Side-chain replacements in a minibinder against a halobacterial ANTAR domain-containing protein

The surface that the binder covers on this ANTAR domain-containing protein from Halobacteria takes in parts of two helices, a long loop and the strands beyond it. It mixes hydrophobic side chains with polar and charged ones. All structures and effects on binding described here are inferred by computation, and none has been observed experimentally.

Target sequence: MDKSHILTEIVPEIVEDYEGERTDDGDVPVRAVKTILIDEHGLSEQEAHDVFQHVSGPNGIDVEVTASGGVYIHG

Starting binder, 83 residues: MSVRERLVELYYIAQSVLRELFRRLESDVDYYVVANGRRIYIFVLDPDGKVVAAMDIPLGWSEEELRRRIRELYEELKRKLAQ

Backbone model:
């Protein structure tokens, strides 16, 4: 629902606190983040999908999905 | 128009086209549009996190070219997934 709050506060906490299996490159899997958003934060499947469809820019906090299927958070 | 404004424009077009096309797709894949300070590109991941399609978006593309190229990406992906 509130994408900005999810991307700037919720997703970073999920990534920071994550203790499950990571990708081969050591990243938190994007599918795991989506599952947590659905199960623990009340998002629908469509909403969880939409969270990772965002504009990144040189002056903002960016959330990226990497080619390994992980979530990377720019500073 | 600045590079930043151009990136945002192409990003919204790409997201709109991808959302429309991938809603019709019955496969469990996810698309992503990445726009940073210099580049914009698309990639598609399967459930295992492997890249199954990818495309750079040159800043010089028109909306028409972008829509056409995304449709080509989508159709190629459909053929791959049907196999």
């Amino acid at each position: 629902m509130d994408k900005s709050h999810i991307l700037t506060e919720i997703v970073p906490e999920i990534v920071e606190d994550y203790e499950g299996e990571r990708t081969d490159d050591g990243d938190v899997p994007v599918r795991a983040v989506k599952t947590i958003l659905i199960d623990e934060h009340g998002l629908s499947e469509q909403e969880a999908h939409d969270v990772f469809q965002h504009v990144s820019g040189p002056n903002g906090i960016d959330v990226e999905v990497t080619a390994s299927g992980g979530v990377y958070i720019h500073g | 128009m600045s590079v930043r404004e151009r990136l945002v424009e192409l990003y919204y077009i790409a997201q709109s086209v991808l959302r429309e096309l991938f809603r019709r797709l019955e496969s469990d894949v996810d698309y992503y549009v990445v726009a940073n300070g210099r580049r914009i590109y698309i990639f598609v991941l399967d459930p295992d996190g492997k890249v199954v399609a990818a495309m750079d978006i040159p800043l010089g593309w028109s909306e028409e070219e972008l829509r056409r190229r995304i449709r080509e990406l989508y159709e190629e992906l459909k053929r791959k997934l049907a196999q």

Each round makes replacements in the binder and compares the variant with the template, the best design so far. The template changes only where stated. The first template is the starting binder, which cannot be placed reliably on the target.

(1) The first round makes V33Y in the binder's first strand and L45H in its second, where neither old residue has assignable contacts. The pair is predicted to be damaging. The variant also lacks a dependable binding mode, so no contacts are available to explain the decline.

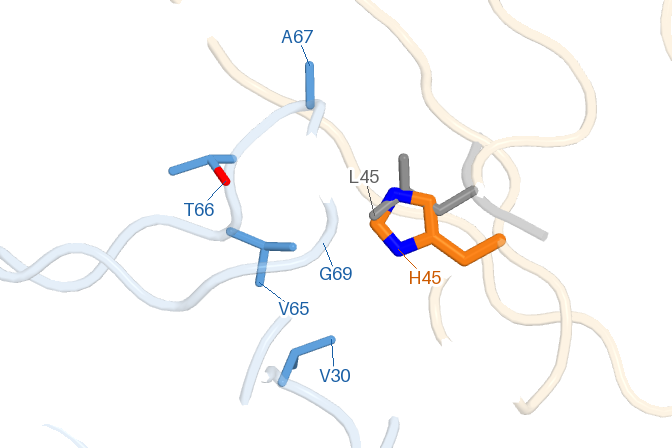
L45H near target Val30, Val65, Thr66, Ala67 and Gly69, with the old side chain gray, the new one orange and target residues blue. The close-ups each come from a single predicted structure, whose polar contacts are dashed; the description keeps to bonds found in a majority of the models.

(2) F43R and L45P both alter the second strand, again at residues with no known partners. Together they are expected to enhance affinity, and the variant becomes the template. A defined complex emerges, with Arg43 lying along target Val65, Thr66 and Ala67, and Pro45 against target Gly69. Arginine may suit this exposed strand by combining a long aliphatic stem with a polar tip, although the two replacements share the credit.

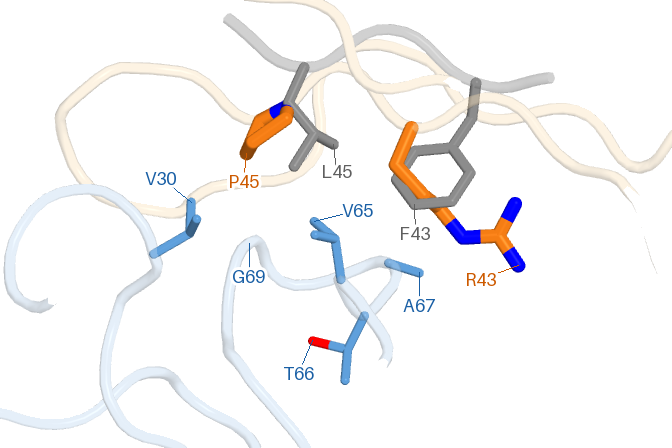
F43R and L45P with target Val30, Val65, Thr66, Ala67 and Gly69.

(3) Y11N in the first helix is paired with Y31K in a loop. Tyr11 hydrogen bonds to the backbone of target Gln53 and covers Gln53 to Val55, while the backbone of Tyr31 bonds to target His49. The result is predicted to be severely deleterious, and the binder loses its defined position. Asparagine probably lacks the reach and surface of Tyr11, but losing the ring at position 31 may also matter.

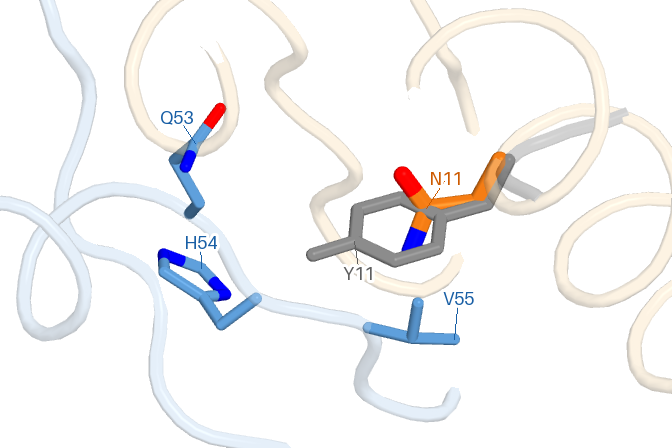
Y11N, overlaid on the template's pose, with target Gln53, His54 and Val55.

(4) L7F replaces a helix residue with no persistent target contact, and D30G a loop aspartate that forms a salt bridge with target Lys34 and rests against target His49. The combination is predicted to be neutral and is not retained. Phe7 finds no partner, Gly30 only grazes His49, and Tyr11 and Pro45 lose contacts with target Gln53 and Gly69, respectively. New hydrogen bonds, from Arg38 to target His74 and from the Pro47 backbone to target Arg31, may offset these losses and that of the salt bridge.

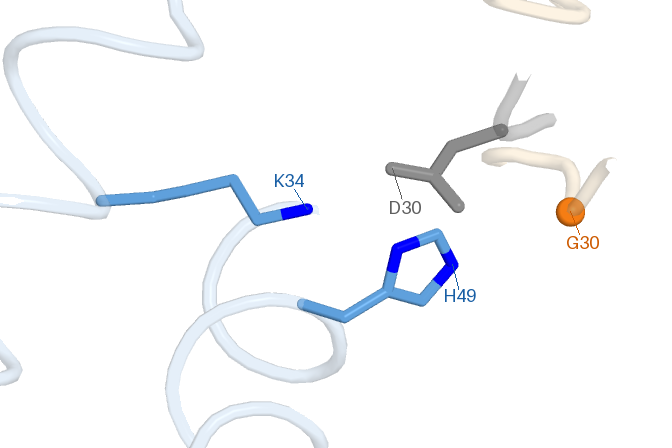
D30G with target Lys34 and His49.

(5) R43M changes the residue lying along target Val65 to Ala67, and K50D reverses a loop charge that has no regular partner. A large reduction in affinity is expected, with no reliable placement of the binder. Methionine is long but lacks arginine's charged tip, which suggests that length is not enough here. Asp50 could also be unfavorable near an acidic target.

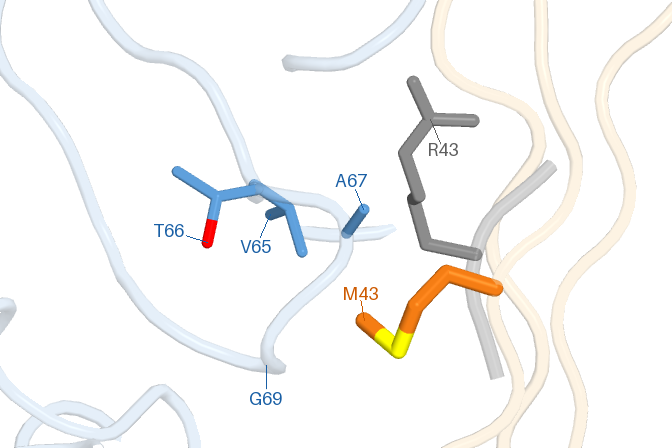
R43M with target Val65, Thr66, Ala67 and Gly69.

(6) This round combines Y32Q and P47D. Tyr32, in the first strand, sits among target Val30, His49, Phe52 and Val65 and hydrogen bonds to target Lys34, while Pro47, in a loop, leans on target Arg31. The variant is predicted to be highly damaging and has no well-defined complex. Glutamine is probably a poor substitute for a ring in this largely hydrophobic site, though Asp47 may contribute.

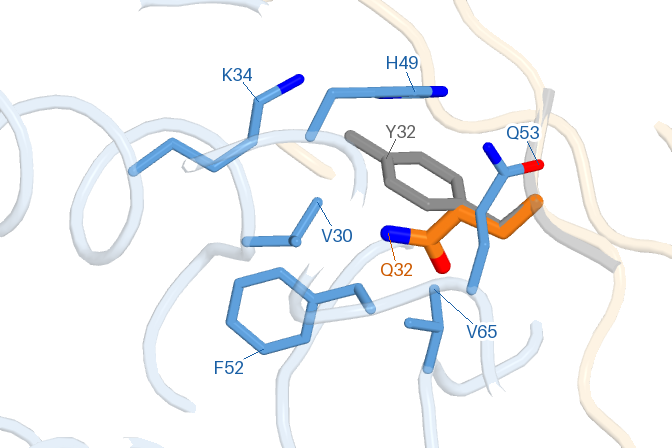
Y32Q, overlaid on the template's pose, with target Val30, Lys34, His49, Phe52, Gln53 and Val65.

(7) V34A shortens a first-strand residue that meets target His54, and K50S changes the loop lysine that lies clear of the target. The pair is predicted to be strongly advantageous and gives the new template. Ala34 still meets His54, and Ser50 makes no lasting contact. Elsewhere, Tyr32 now presses against target Lys34 and binder Ala54 against target Ala67. The smaller residue at position 34 may let the strand settle closer, but its effect is not separated from that of K50S.

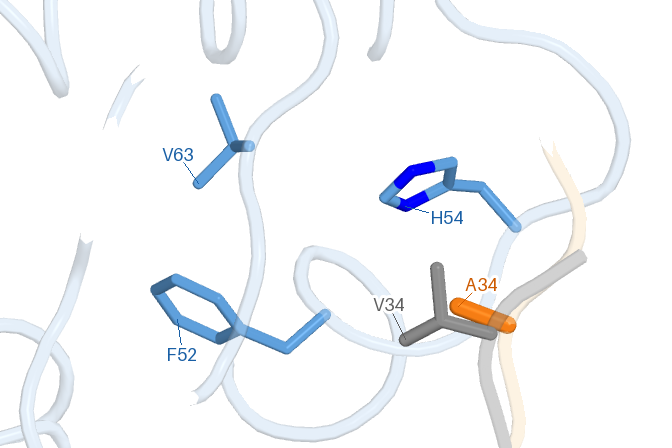
V34A with target Phe52, His54 and Val63.

(8) A34V restores valine beside target His54, while G37L adds a side chain to a loop that skims target Ser56. These replacements are expected to reduce affinity sharply. Val34 keeps the His54 contact and Leu37 merely brushes target Ser56 and Asp62. However, Arg43 loses a salt bridge to target Glu64, and binder Ala54 parts from target Ala67. This fits a preference for alanine at position 34, although the loop may also need glycine's flexibility.

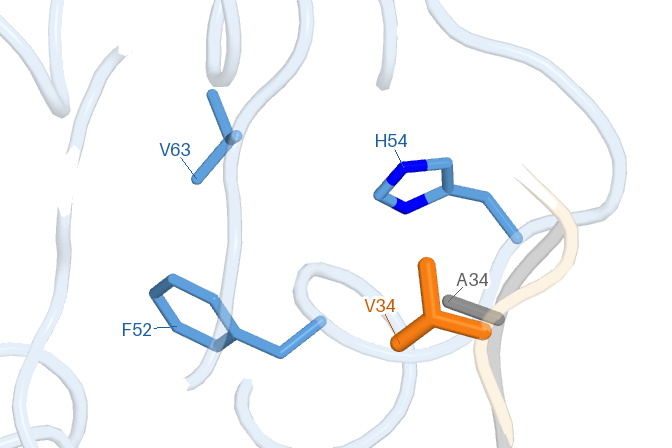
A34V with target Phe52, His54 and Val63.

(9) V33L and Y41F affect the first and second strands. The Val33 backbone hydrogen bonds to target Gln53, and Tyr41 lies against target Glu64. The variant is predicted to be very deleterious, and its position on the target becomes uncertain. Leucine may crowd the first strand, or Tyr41 may need its hydroxyl in these polar surroundings.

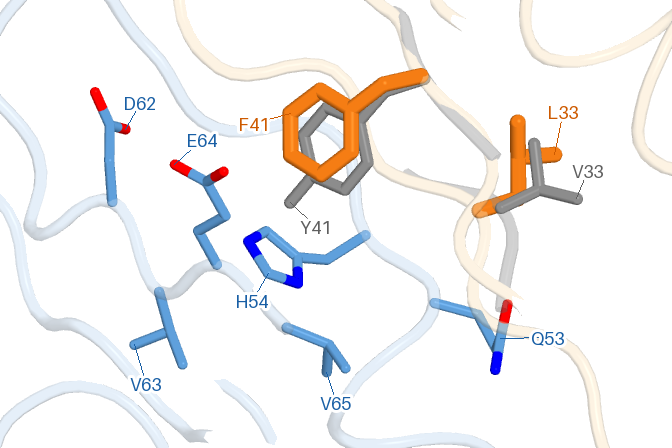
V33L and Y41F with target Gln53, His54 and Asp62 to Val65.

(10) R4Q alters a helix residue in faint contact with target Val55 and Ser56, and N36M a first-strand residue that touches and hydrogen bonds to target Asp62. Affinity is expected to fall. Gln4 remains peripheral, while Met36 spreads over target His54, Asp62 and Val63 without the hydrogen bond. Tyr32 also stops pressing on target Lys34. Methionine's added surface may not repay these losses, and the role of Gln4 is unresolved.

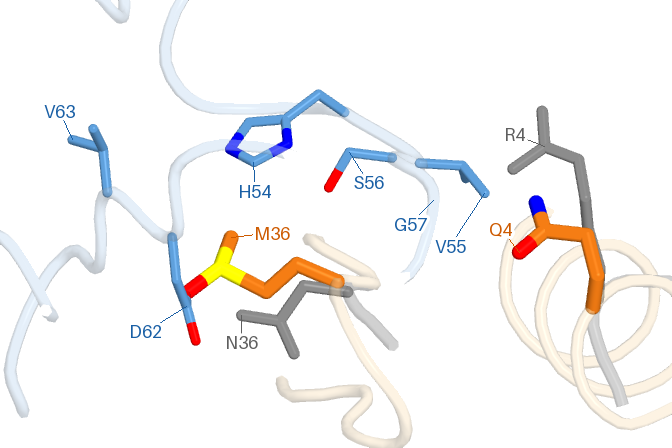
N36M and R4Q with target His54 to Gly57, Asp62 and Val63.

(11) Y11E and Y31P return to the two tyrosines, with Tyr11 now resting on target Gln53 and Val55 and the Tyr31 backbone bonded to target His49. The predicted effect is highly damaging, and no dependable complex remains. Glutamate puts a charge where a ring covered a valine. Proline removes a backbone NH and constrains the loop, so either change could be responsible.

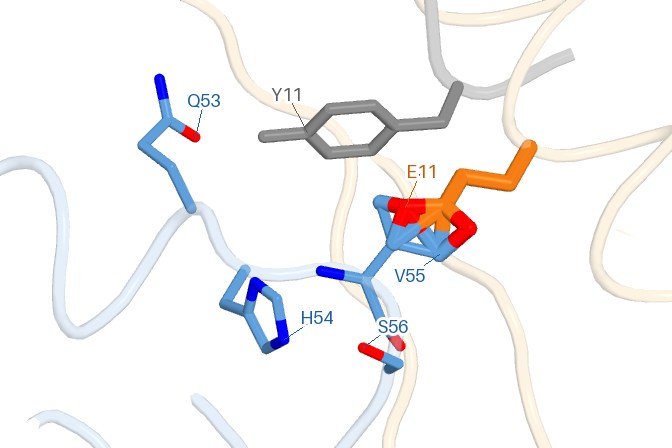
Y11E with target Gln53 to Ser56.

(12) D48S changes a loop residue with no stable partner, and A54F enlarges the third-strand alanine that touches target Ala67. The two are expected to reduce affinity greatly. Neither new residue holds a target contact. Around the binder's Asp30 loop, Asp28 gains a salt bridge to target Arg31, but Tyr31 loses its backbone bond to target His49, and Tyr32 no longer presses on target Lys34. Phenylalanine may be too bulky here and disturb the fit indirectly.

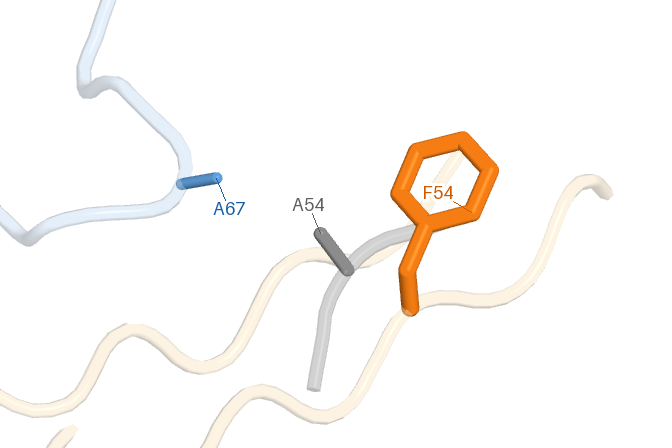
A54F with target Ala67.

(13) V33A, A35S and N36L all lie in the first strand. The Val33 backbone bonds to target Gln53. Ala35 pairs with the backbone of target His54 and Ser56 and touches Val55, and Asn36 bonds to target Asp62. The set is predicted to be strongly beneficial and becomes the template. Ala33 adds a backbone bond with His54, Ser35 now hydrogen bonds to both the backbone and side chain of Ser56, and Leu36 lies across target Asp62, Glu64 and His74. In the first helix, Val3 reaches target Pro58, and Arg4 and Leu7 reach target Gly57. Closer pairing of strand and target loop plausibly outweighs the lost contacts of Arg39 with target Glu64 and binder Ala54 with target Ala67, though no single replacement can be credited.

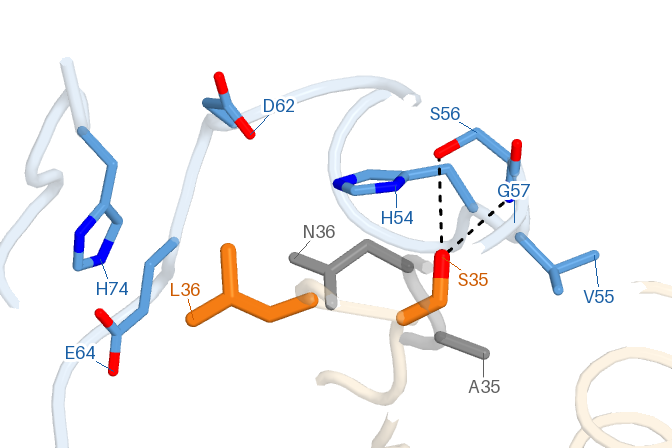
A35S and N36L with target His54 to Gly57, Asp62, Glu64 and His74.

(14) A33L and L36F enlarge the alanine whose backbone bonds to target Gln53 and His54 and the leucine over target Asp62, Glu64 and His74. This is predicted to be severely damaging. Both positions keep their partners, and Phe36 adds a backbone bond to target Ser56. Yet Val3, Arg4 and Val8 lose their hold on target Pro58, Gly57 and Val55, respectively. Extra bulk on the strand may push the helix away from the target loop.

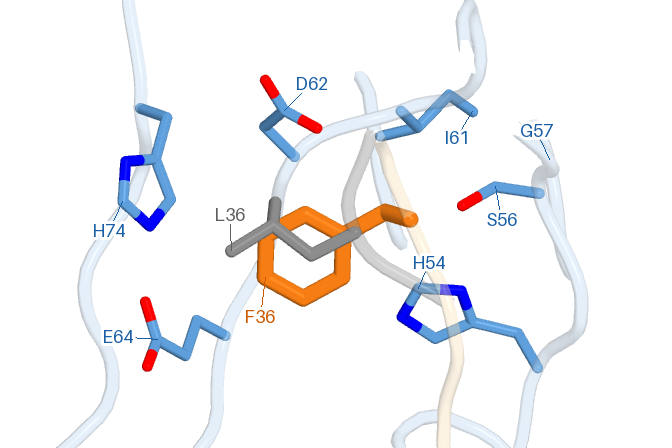
L36F with target His54, Ser56, Gly57, Ile61, Asp62, Glu64 and His74.

(15) D30N neutralizes the aspartate that pairs with target Lys34 and touches target His49, while G37D replaces a glycine just within reach of target Gly57 and Pro58. A steep loss of affinity is expected, and the binder can no longer be placed with confidence. Since the Asp30 charge was removed without net cost in round 4, G37D is the likelier cause. Aspartate could strain the loop or be repelled by nearby target Asp62.

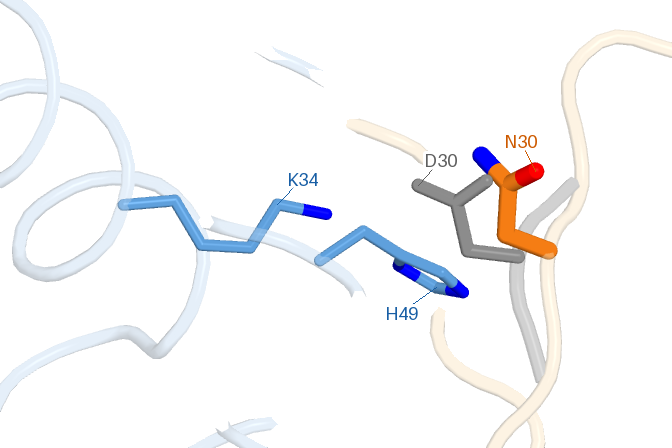
D30N, overlaid on the template's pose, with target Lys34 and His49.

(16) This round makes V3L, Y11F and L36Q. Val3 touches target Pro58, Tyr11 bonds to the target Gln53 backbone and covers His54 and Val55, and Leu36 spans target Asp62, Glu64 and His74. The trio is predicted to be strongly deleterious. Phe11 still covers the target loop but cannot form the hydrogen bond, and Gln36 bonds to His74 while leaving Glu64. Leu3, Arg4 and Leu7 all disengage, and Tyr32 stops pressing on target Lys34. A loosened helix probably costs more than the new polar contacts return, including an Arg39 salt bridge to target Glu64.

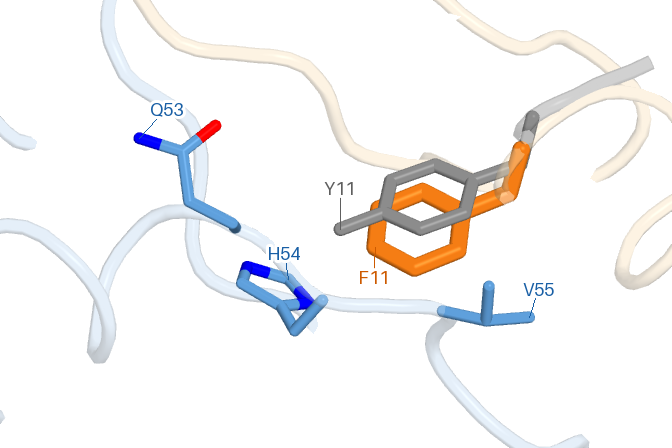
Y11F with target Gln53, His54 and Val55.

(17) R4K and R38K replace a helix arginine against target Gly57 and a loop arginine that grazes target Pro58. The pair is predicted to be tolerated, with essentially no change, and the template stays. Each lysine reproduces the old contact, and Pro47 comes to rest against target Arg31. Either long, basic side chain appears adequate at these peripheral sites.

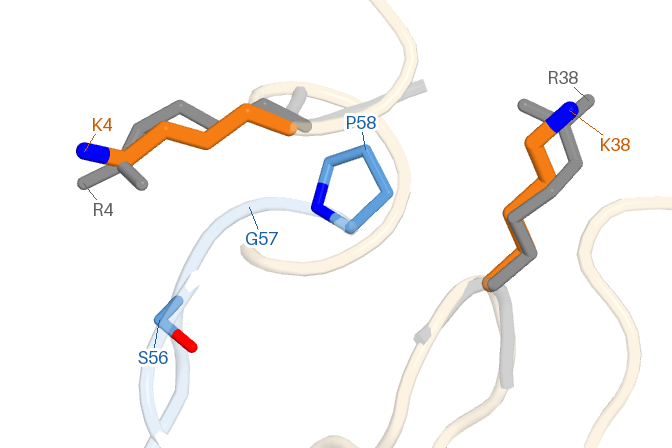
R4K and R38K with target Ser56, Gly57 and Pro58.

(18) A33D, A34I and P45I are made together. The Ala33 backbone bonds to target Gln53 and His54, Ala34 touches His54, and Pro45 touches target Gly69. Affinity is expected to drop substantially. The binder shifts, so that Asp33 bonds to the target Val55 backbone, Ile34 only skims target Ser56, and Ile45 meets target Val65. The helix also lets go of target Gly57 and Pro58. Larger residues at positions 33 and 34 probably disrupt the strand's pairing, although Ile45 may add to the shift.

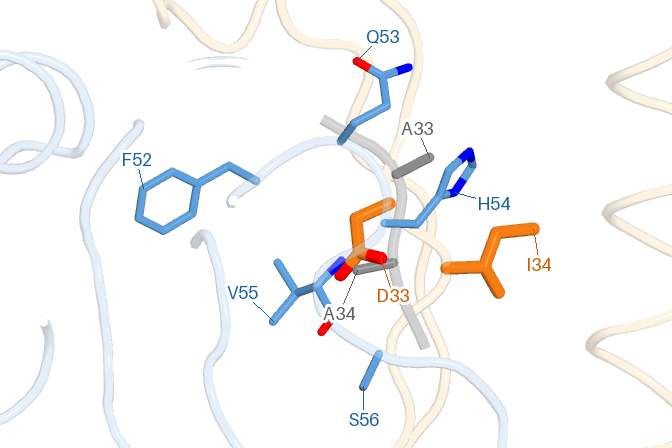
A33D and A34I with target Phe52 to Ser56.

(19) S35W, P45S and V52F alter one residue in each of the first three strands. Ser35 hydrogen bonds to target His54 and Ser56 and touches Val55, Pro45 meets target Gly69, and binder Val52 has no consistent partner. The combination is predicted to be highly damaging, leaving no reliable binding mode. Tryptophan is unlikely to fit where serine lies close against the target loop, but the other replacements cannot be excluded.

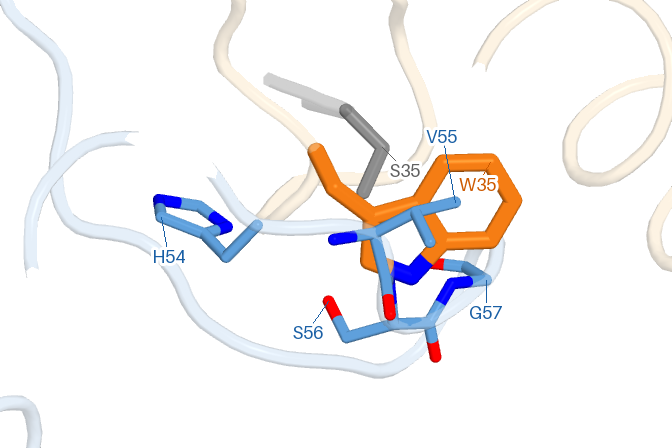
S35W, overlaid on the template's pose, with target His54 to Gly57.

The best design is the template from round 13, which carries V33A, V34A, A35S, N36L, F43R, L45P and K50S. It is predicted to bind far better than the starting binder, through a confidently modelled interface.

Final binder: MSVRERLVELYYIAQSVLRELFRRLESDVDYYAASLGRRIYIRVPDPDGSVVAAMDIPLGWSEEELRRRIRELYEELKRKLAQ

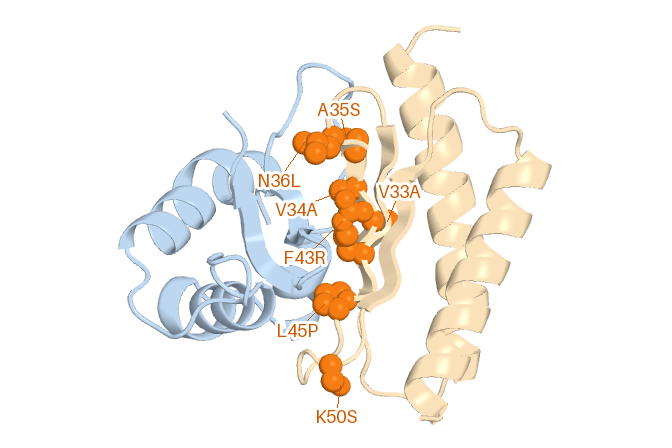
The whole final complex, with the target pale blue, the binder pale orange and side chains that differ from the start as orange spheres.

The predictions favor a binder that lays its first strand along the target loop from Gln53 to Ser56 and pairs with it through the backbone. Small residues suit this strand: alanine at positions 33 and 34, and serine at 35 to bond with target Ser56. At one end, Tyr32 fills the site formed by target Val30, Lys34, His49, Phe52 and Val65. At the other, Leu36 covers target Asp62, Glu64 and His74, where variants with methionine, phenylalanine or glutamine fare worse than their templates.

On one flank, Tyr11 offers a ring and a hydroxyl to the target loop, Gln15 bonds to target Gln53, and Val3, Arg4, Leu7 and Val8 close over target Val55, Gly57 and Pro58. On the other, Tyr41 and Arg43 bond to the target Val65 backbone, Arg43 forms a salt bridge with target Glu64, and Pro45 meets target Gly69. The Asp30 salt bridge appears less essential, and lysine can serve at positions 4 and 38.

The predictions disfavor bulk at binder positions 33 to 35 and 54, replacing Gly37, and giving up Arg43 or the interface tyrosines. Because the replacements were always made in combination, each single-position preference remains an inference.